# A nanobody against a nucleotidyltransferase-like protein

The binder covers a patch of strands, loops and helix edges on a nucleotidyltransferase-like protein from Schleiferia thermophila. Structures and outcomes here are all model predictions, and experiments might show otherwise.

Target sequence: MIFGISYSIPEVILKLSEINESTALLAGKYHDVQYLCSFFKVKVLYLVGSAARAQHQQGEDFDFLVDFTENNPDERAKLLIALKNQLNSLFNIHIDLYEINDPEVEQPIHHKSEKILIYRK

Starting nanobody: QVQLQESGGGLVQAGGSLRLSCAASGTTISTKTMGWYRQAPGKEREFVATISGDGSAGYADSVKGRFTISRDNAKNTVYLQMNSLKPEDTAVYYCAVKIPREGFEKYWGQGTQVTVSS

Folding the sequences together gives this model.
């Protein structure tokens, strides 16, 4: 049981390492991701898209949904750009990063799509 | 409704070049991740190239240095420039767009055949 359910950090690392080589890379850098999320005021971070569906191929980007503790929209936009750049540098893979409340994100995403909890404050 | 139309495929000799185009309608691609994939007979569809909303590009190792993805937001179109083509590049090439509103599913074009002869 992986998606939509609270997991301990070791359980998330194990599940990511079992999906494929690309998500195993994410598992290997899980501590660094926890640090970046804390530094950039992340409230919650989910892995979504092909990686969450075990369909990720070498060279494809990672897709993440984020929610920040920051309430000011202009400051959140700065945090989004900064977090995206740091994750890109960490993995050397292109990162698609969206806020959960972005109008372009499917409103009932929790009902249709697989997601993996990566970080919760 | 999102539609993707590929064009520019054909028959080319090894060492040659082709430029594929993918025109999108029903969505604006300027903020979306677009990609190219290919499928040879009897094989799974494989990743070729991606371009993010900010213009960052990524490539499969098998095509790095030979293929270039680009976009023209004014024409709502993405391109794949393929140089130094090899017979193993023979495949149907598909354009894809990730739609965050649709669960980050990829939506596919109909494909365009690329055949590289020796």
């Amino acid at each position: 049981m992986i998606f939509g359910i609270s997991y301990s950090i070791p359980e998330v690392i194990l599940k990511l390492s079992e999906i494929n080589e690309s998500t195993a890379l994410l598992a290997g850098k899980y501590h660094d991701v926890q640090y970046l999320c804390s530094f950039f005021k992340v409230k919650v971070l989910y892995l979504v898209g092909s990686a969450a569906r075990a369909q990720h191929q070498q060279g494809e980007d990672f897709d993440f949904l984020v929610d920040f503790t920051e309430n000011n929209p202009d400051e959140r936009a700065k945090l989004l750009i900064a977090l995206k750049n740091q994750l890109n540098s960490l993995f050397n893979i292109h990162i698609d990063l969206y806020e959960i409340n972005d109008p372009e994100v499917e409103q009932p995403i929790h009902h249709k799509s697989e997601k993996i909890l990566i970080y919760r404050k | 409704q999102v539609q993707l139309q590929e064009s520019g495929g054909g028959l080319v000799q090894a060492g040659g070049s082709l430029r594929l185009s993918c025109a999108a309608s029903g969505t604006t691609i300027s903020t979306k991740t677009m990609g190219w994939y290919r499928q040879a007979p009897g094989k799974e569809r494989e990743f070729v190239a991606t371009i993010s909303g900010d213009g960052s590009a990524g490539y499969a190792d098998s095509v790095k240095g030979r293929f270039t993805i680009s976009r023209d937001n004014a024409k709502n179109t993405v391109y794949l420039q393929m140089n130094s083509l090899k017979p193993e590049d023979t495949a149907v090439y598909y354009c894809a767009v990730k739609i965050p509103r649709e669960g980050f599913e990829k939506y596919w074009g109909q494909g365009t055949q690329v055949t590289v002869s020796s």

Numbering runs sequentially along each chain, without an antibody scheme. Mutations are always in the binder, and each trial is compared with the working design, the best so far.

## CDR3 and the CDR2 edge

How do G58L and G103L affect complex formation? It is predicted to be strongly disfavoured. In CDR2, Leu58 reaches target Ile93 and His94, where glycine only grazed target Gly59. In CDR3, position 103 keeps its backbone hydrogen bond to target Arg53. The framework loses contacts with target Gln57 and Gln58, perhaps because the added bulk displaces it.

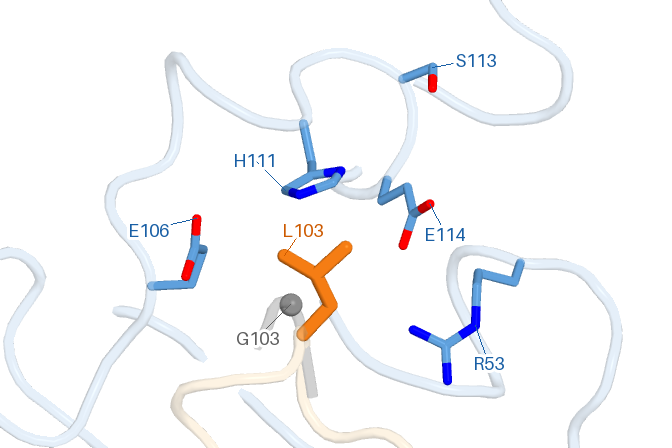
G103L near target Arg53 and Glu114, with the old side chain gray, the new one orange and target residues blue, as in every close-up. These views use one predicted model apiece and draw its polar contacts as dashes; the discussion ignores those that don't recur across predictions.

Do K98L and F104Y do anything to binding at all? Yes, they are predicted to weaken it greatly, and no reliable pose emerges. In the working design's CDR3, Lys98 forms salt bridges with target Asp61, Asp63 and Asp96, while Phe104 rests on target Val48, Leu65 and Tyr98. Leucine cannot offset that negative charge, and tyrosine's hydroxyl may fit poorly; either could be responsible.

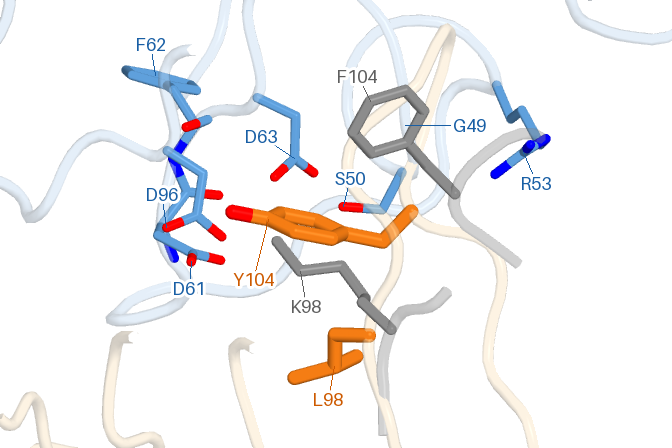
K98L and F104Y laid onto the earlier pose, near target Asp61, Asp63 and Asp96.

Which way do T50M and G58M shift affinity? Downward, by prediction. Both methionines pack against target His94, replacing marginal CDR2 contacts, but binder Arg45 and Phe47 lose their hold on target Gln57. Bulk here again appears to cost framework contacts.

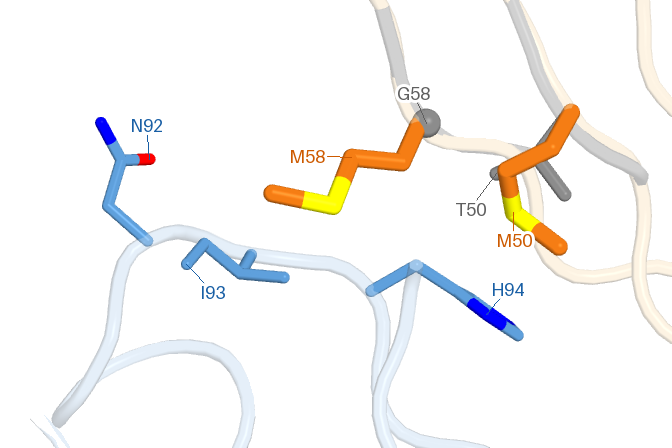
T50M and G58M near target Asn92, Ile93 and His94, with the old binder laid onto the new pose.

How do T33S, G58F and E102L change binding? They erode predicted binding. Ser33 in CDR1 loses threonine's hydrogen bonds to target Asp61 and Asp96, and Leu102 finds no steady partner. Phe58 lies against target Asn92, Ile93 and His94, while framework Tyr37 releases target Glu60.

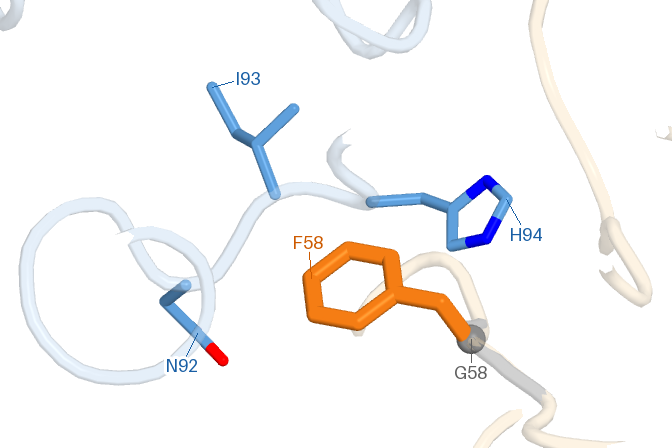
G58F near target Asn92, Ile93 and His94, with the old binder laid onto the new pose.

## Around the target's aspartates

What do T33N and S52H mean for complex formation? It is predicted to be favoured, and both mutations enter the working design. Asn33 preserves the hydrogen bonds to target Asp61 and Asp96. In CDR2, His52 packs on target His94, whereas serine only brushed target Asp96. The pair plausibly adds packing without sacrificing polar contacts.

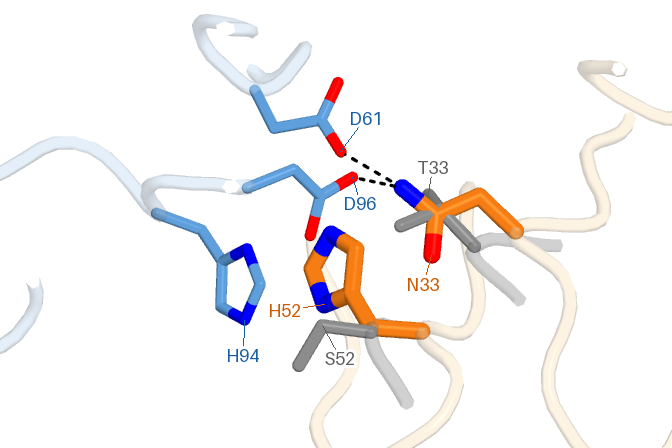
T33N and S52H beside target Asp61, His94 and Asp96.

Do Y59N, K98N and E105Y affect binding at all? Yes, modelled binding is much weaker. Asn98 offers only a hydrogen bond to target Asp63 in place of lysine's salt bridges, a likely cost. Tyr105 trades a salt bridge with target Arg53 for packing, Asn59 makes no steady contact, and binder Asp61 lets go of target Gln58.

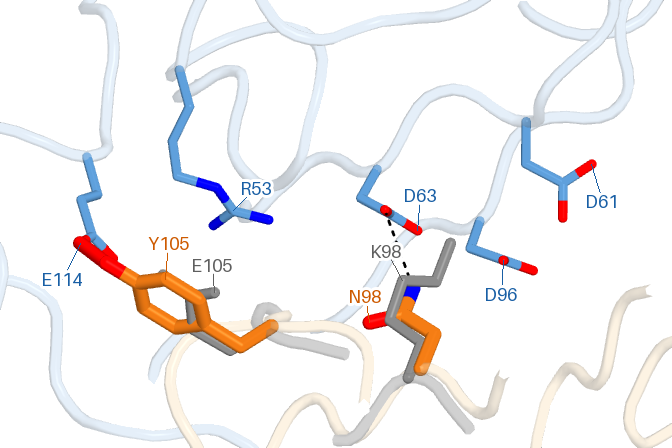
K98N and E105Y near target Arg53, Asp61, Asp63 and Asp96.

In which direction do K32R and K106H move affinity? Neither; predicted affinity is about unchanged, so the working design stays. Arg32 just reaches target Glu104. His106 gives up a salt bridge with target Glu60 but also removes a positive charge near target Arg53, and these effects may cancel.

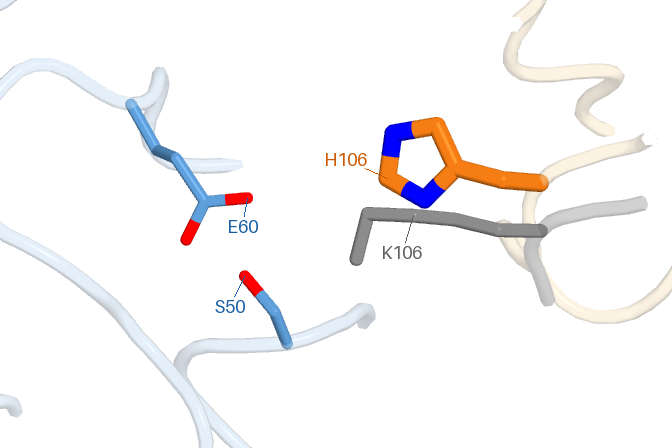
K106H beside target Ser50 and Glu60.

Briefly, what do Y59G and F104N do to binding? They are expected to erode it. Position 59 stays in slight contact with the target. Asn104 hydrogen-bonds to target Asp63 but abandons target Val48 and Leu65, suggesting that a small polar group cannot replace the ring on this hydrophobic surface.

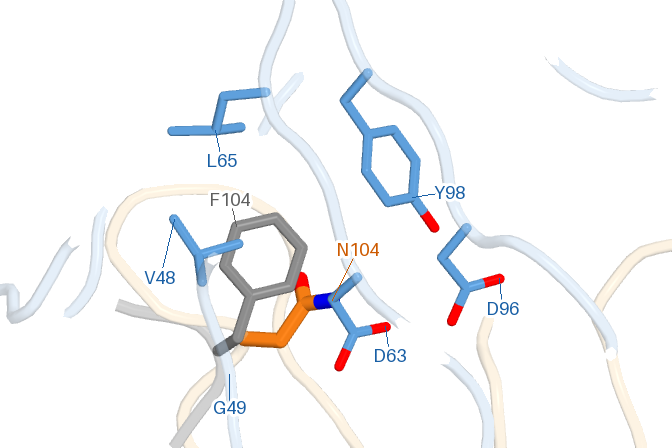
F104N among target Val48, Asp63, Leu65 and Tyr98.

## The charged rim

How does complex formation respond to I99F and E105R? It is favoured in the prediction, and both mutations are carried forward. Position 99 has no steady target contact before or after. Glu105 paired with target Arg53; Arg105 packs against that residue, despite their like charges, and forms a salt bridge with target Glu114. This new pairing may explain the gain, though an indirect effect of Phe99 is possible.

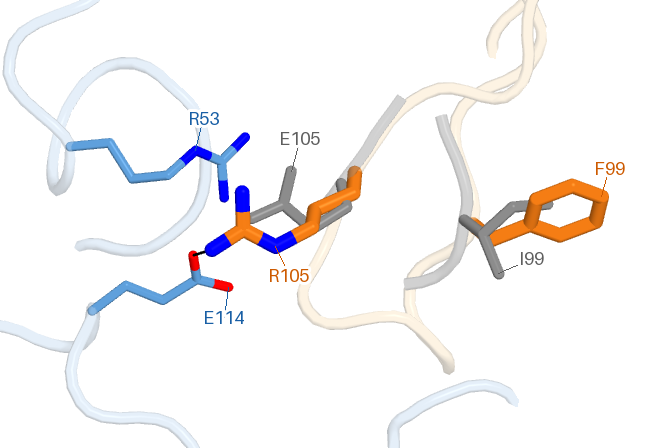
I99F and E105R, with target Arg53 and Glu114.

Do K32R and G53D make any difference to binding? Not really; the prediction is neutral, and neither is kept. Arg32 turns a faint contact with target Glu104 into a salt bridge, and Asp53 makes a new one with target Lys84. Lost CDR3 backbone hydrogen bonds to target Glu104 and Arg53 may offset them.

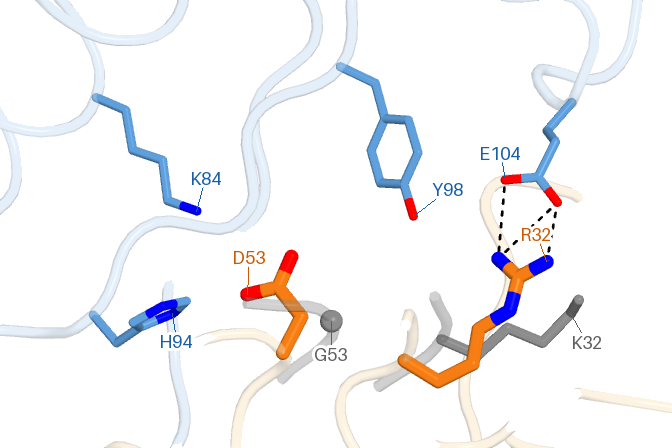
K32R and G53D near target Lys84 and Glu104.

Which way does affinity go with H52S and R105E? It likely drops. These reversions remove the packing on target His94 and the salt bridge to target Glu114, and renewed pairing with target Arg53 does not compensate. At least one of His52 and Arg105 therefore seems to contribute.

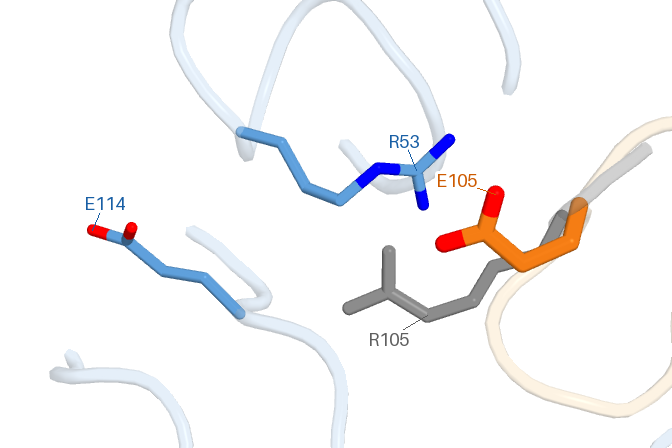
R105E beside target Arg53 and Glu114.

In short, how do K32R, G58A and E102N alter binding? They boost predicted binding, and all three join the working design. Arg32 pairs with target Glu104, Asn102 gains a backbone hydrogen bond to target Glu106, and Ala58 still only grazes target Gly59. Binder Tyr59 gains a backbone hydrogen bond to target Gln58, though Lys98 loses its link to target Asp96. Earlier trials containing K32R were neutral, so the credit cannot simply go to arginine.

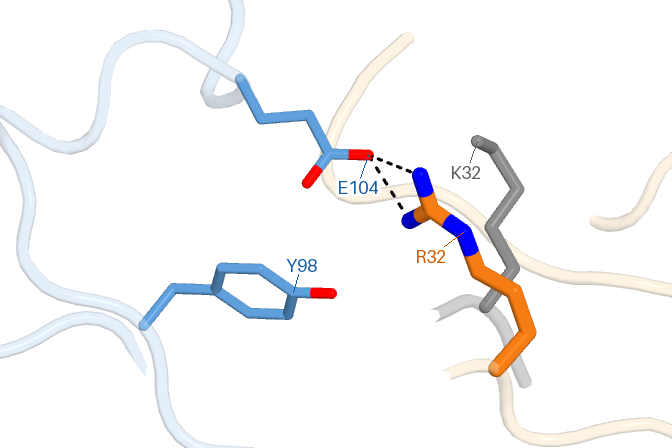
K32R beside target Tyr98 and Glu104.

What follows for complex formation from R32A and S56E? It is predicted to be disfavoured. Ala32 cannot maintain the salt bridge with target Glu104. Glu56 packs on target His94 more than serine did, but several binder contacts with target Gln58 disappear.

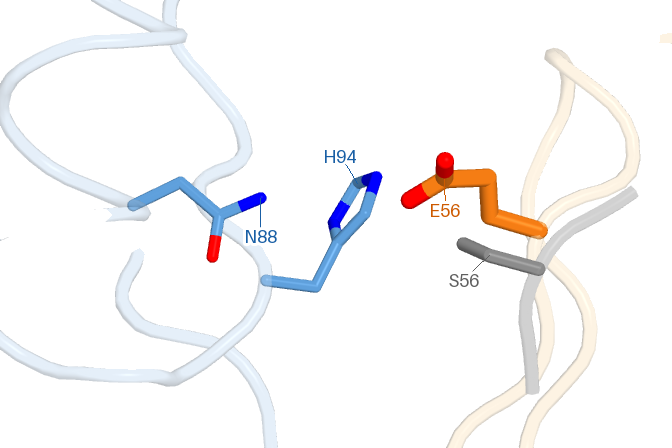
S56E near target Asn88 and His94.

## The His94 loop and the CDR3 contacts

Do D54E and K106P change binding at all? Not appreciably, by prediction, and the working design stands. The longer Glu54 reaches target His94 with a hydrogen bond, while Pro106 forfeits the salt bridge to target Glu60. As with K106H, that bridge appears dispensable.

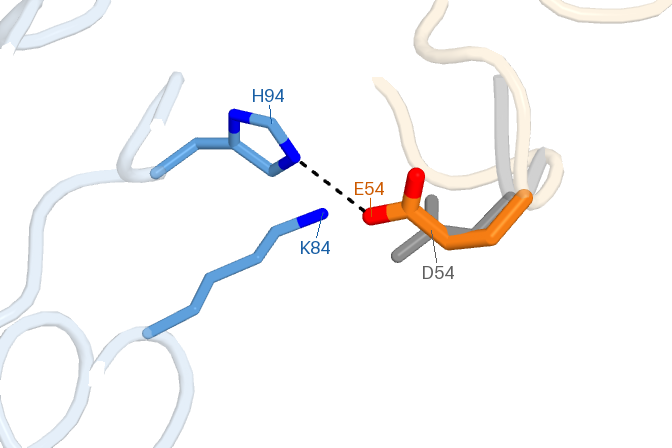
D54E near target Lys84 and His94.

Where do S56H, K98G and R101W send affinity? Sharply downward in the model, with no dependable pose. Glycine removes the charge that paired with target Asp61 and Asp63, a plausible cause. However, tryptophan also replaces an arginine resting on target Glu106, and His56 adds bulk near target His94.

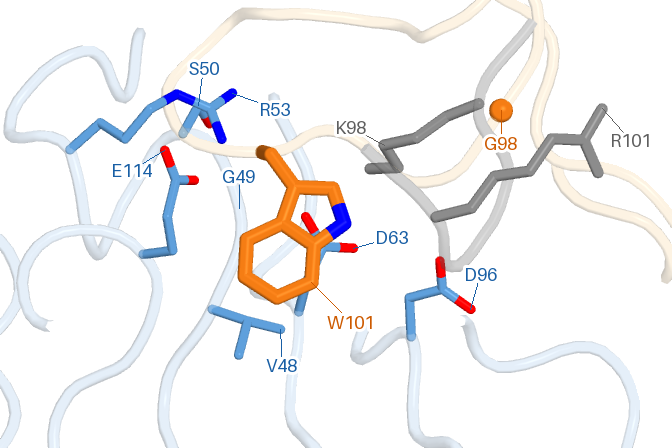
K98G and R101W laid onto the earlier pose, near target Arg53, Asp63 and Asp96.

Put simply, what do H52N and R105S do to binding? They severely erode predicted binding. Asn52 exchanges packing on target His94 for a hydrogen bond, and Ser105 is too short to reach target Glu114. Hydrogen bonds to target Gln58 vanish too. Changing these two positions together again proves costly.

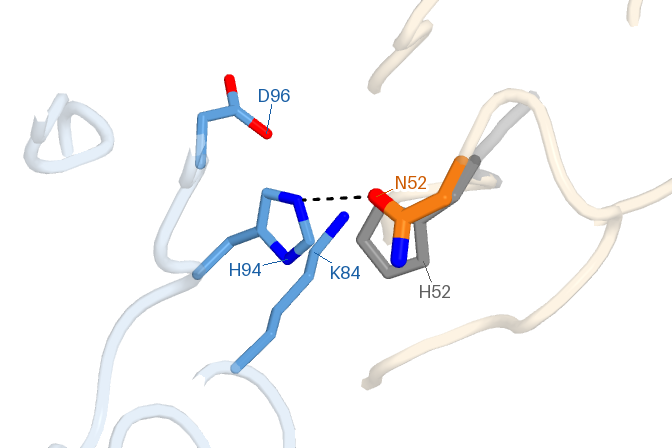
H52N near target Lys84, His94 and Asp96, with the old binder laid onto the new pose.

How does complex formation fare with S56K and K98R? It is predicted to be strongly disfavoured. Arg98 keeps lysine's salt bridges and adds target Asp96, so lost charge pairing is not the explanation. Lys56 finds no steady partner, and backbone hydrogen bonds to target Gln58 and Glu106 are lost. Arginine's larger head may fit poorly, but Lys56 could also be responsible.

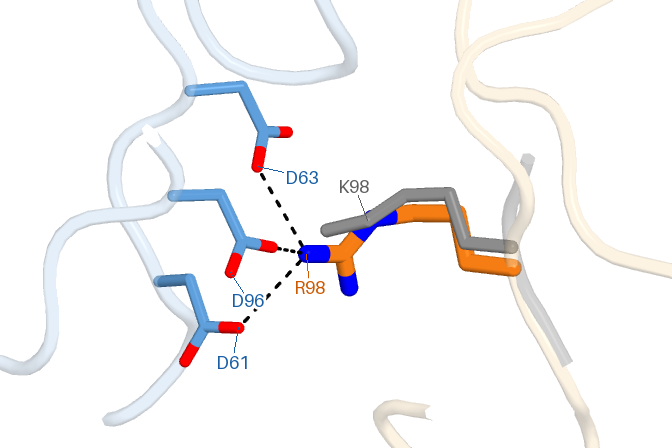
K98R among target Asp61, Asp63 and Asp96.

Do D54K and P100L have any effect on binding? Yes, they are predicted to weaken it greatly. Leu100 covers target Tyr98, Glu104 and Val105 as proline did, but loses the backbone hydrogen bond to target Glu106. Lys54 loses aspartate's faint contact with target His94, and the pose shifts. Proline's rigidity may help hold CDR3 in place.

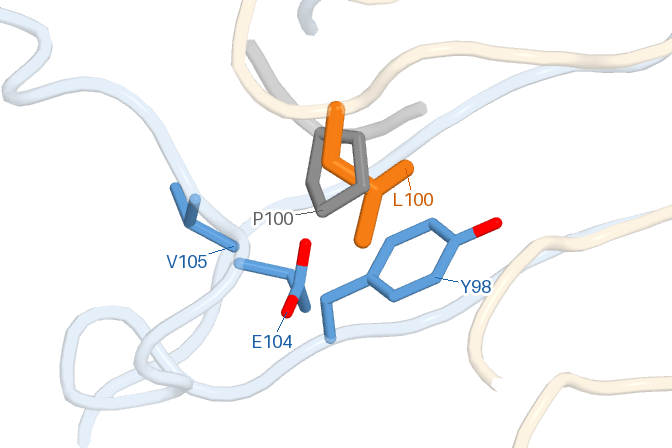
P100L against target Tyr98, Glu104 and Val105.

Which way do R32L, H52Y and A58S push affinity? It is expected to fall. Leu32 loses the salt bridge to target Glu104, Tyr52 packs on target Asp61 as well as His94, and Ser58 skims target Gly59 as alanine did. Backbone hydrogen bonds from binder Tyr59 and Pro100 go, and the gains elsewhere apparently fall short.

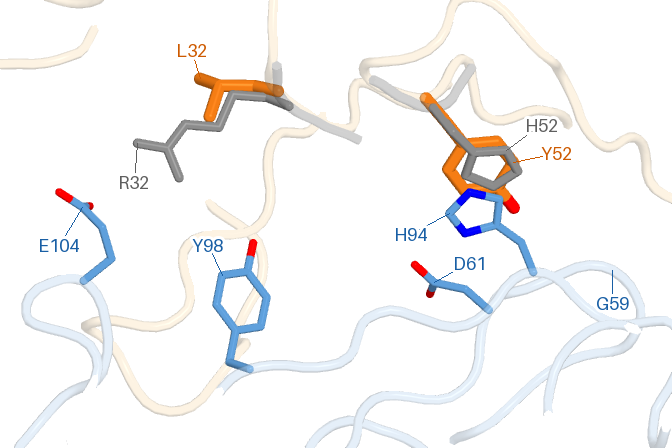
R32L and H52Y near target Asp61, His94 and Glu104.

## The whole interface

The best design carries K32R, T33N, S52H, G58A, I99F, E102N and E105R. It is predicted to bind far better than the starting nanobody, with a confidently modelled interface.

Final sequence: QVQLQESGGGLVQAGGSLRLSCAASGTTISTRNMGWYRQAPGKEREFVATIHGDGSAAYADSVKGRFTISRDNAKNTVYLQMNSLKPEDTAVYYCAVKFPRNGFRKYWGQGTQVTVSS

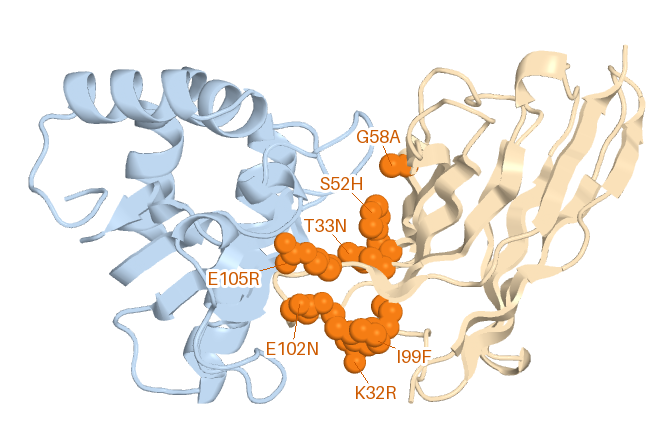
The final complex, with the target pale blue, the binder pale orange and side chains that differ from the start as orange spheres.

The predictions favour a CDR3 with lysine at 98 against the target's aspartates, phenylalanine at 104 over target Val48, Leu65 and Tyr98, and proline at 100. Around this core, they favour arginines at binder positions 32 and 105 facing target Glu104 and Glu114, a hydrogen-bonding asparagine at 33, and histidine at 52 against target His94. Binder position 106 appears tolerant.

They disfavour replacing binder Lys98, even with arginine, putting a small polar residue at 104, and adding bulk at 58. Extra packing near target His94 seems a poor trade when it loosens the framework's hold on the target loop from Gln57 to Glu60. Because every trial combines mutations, these preferences for individual positions remain inferences.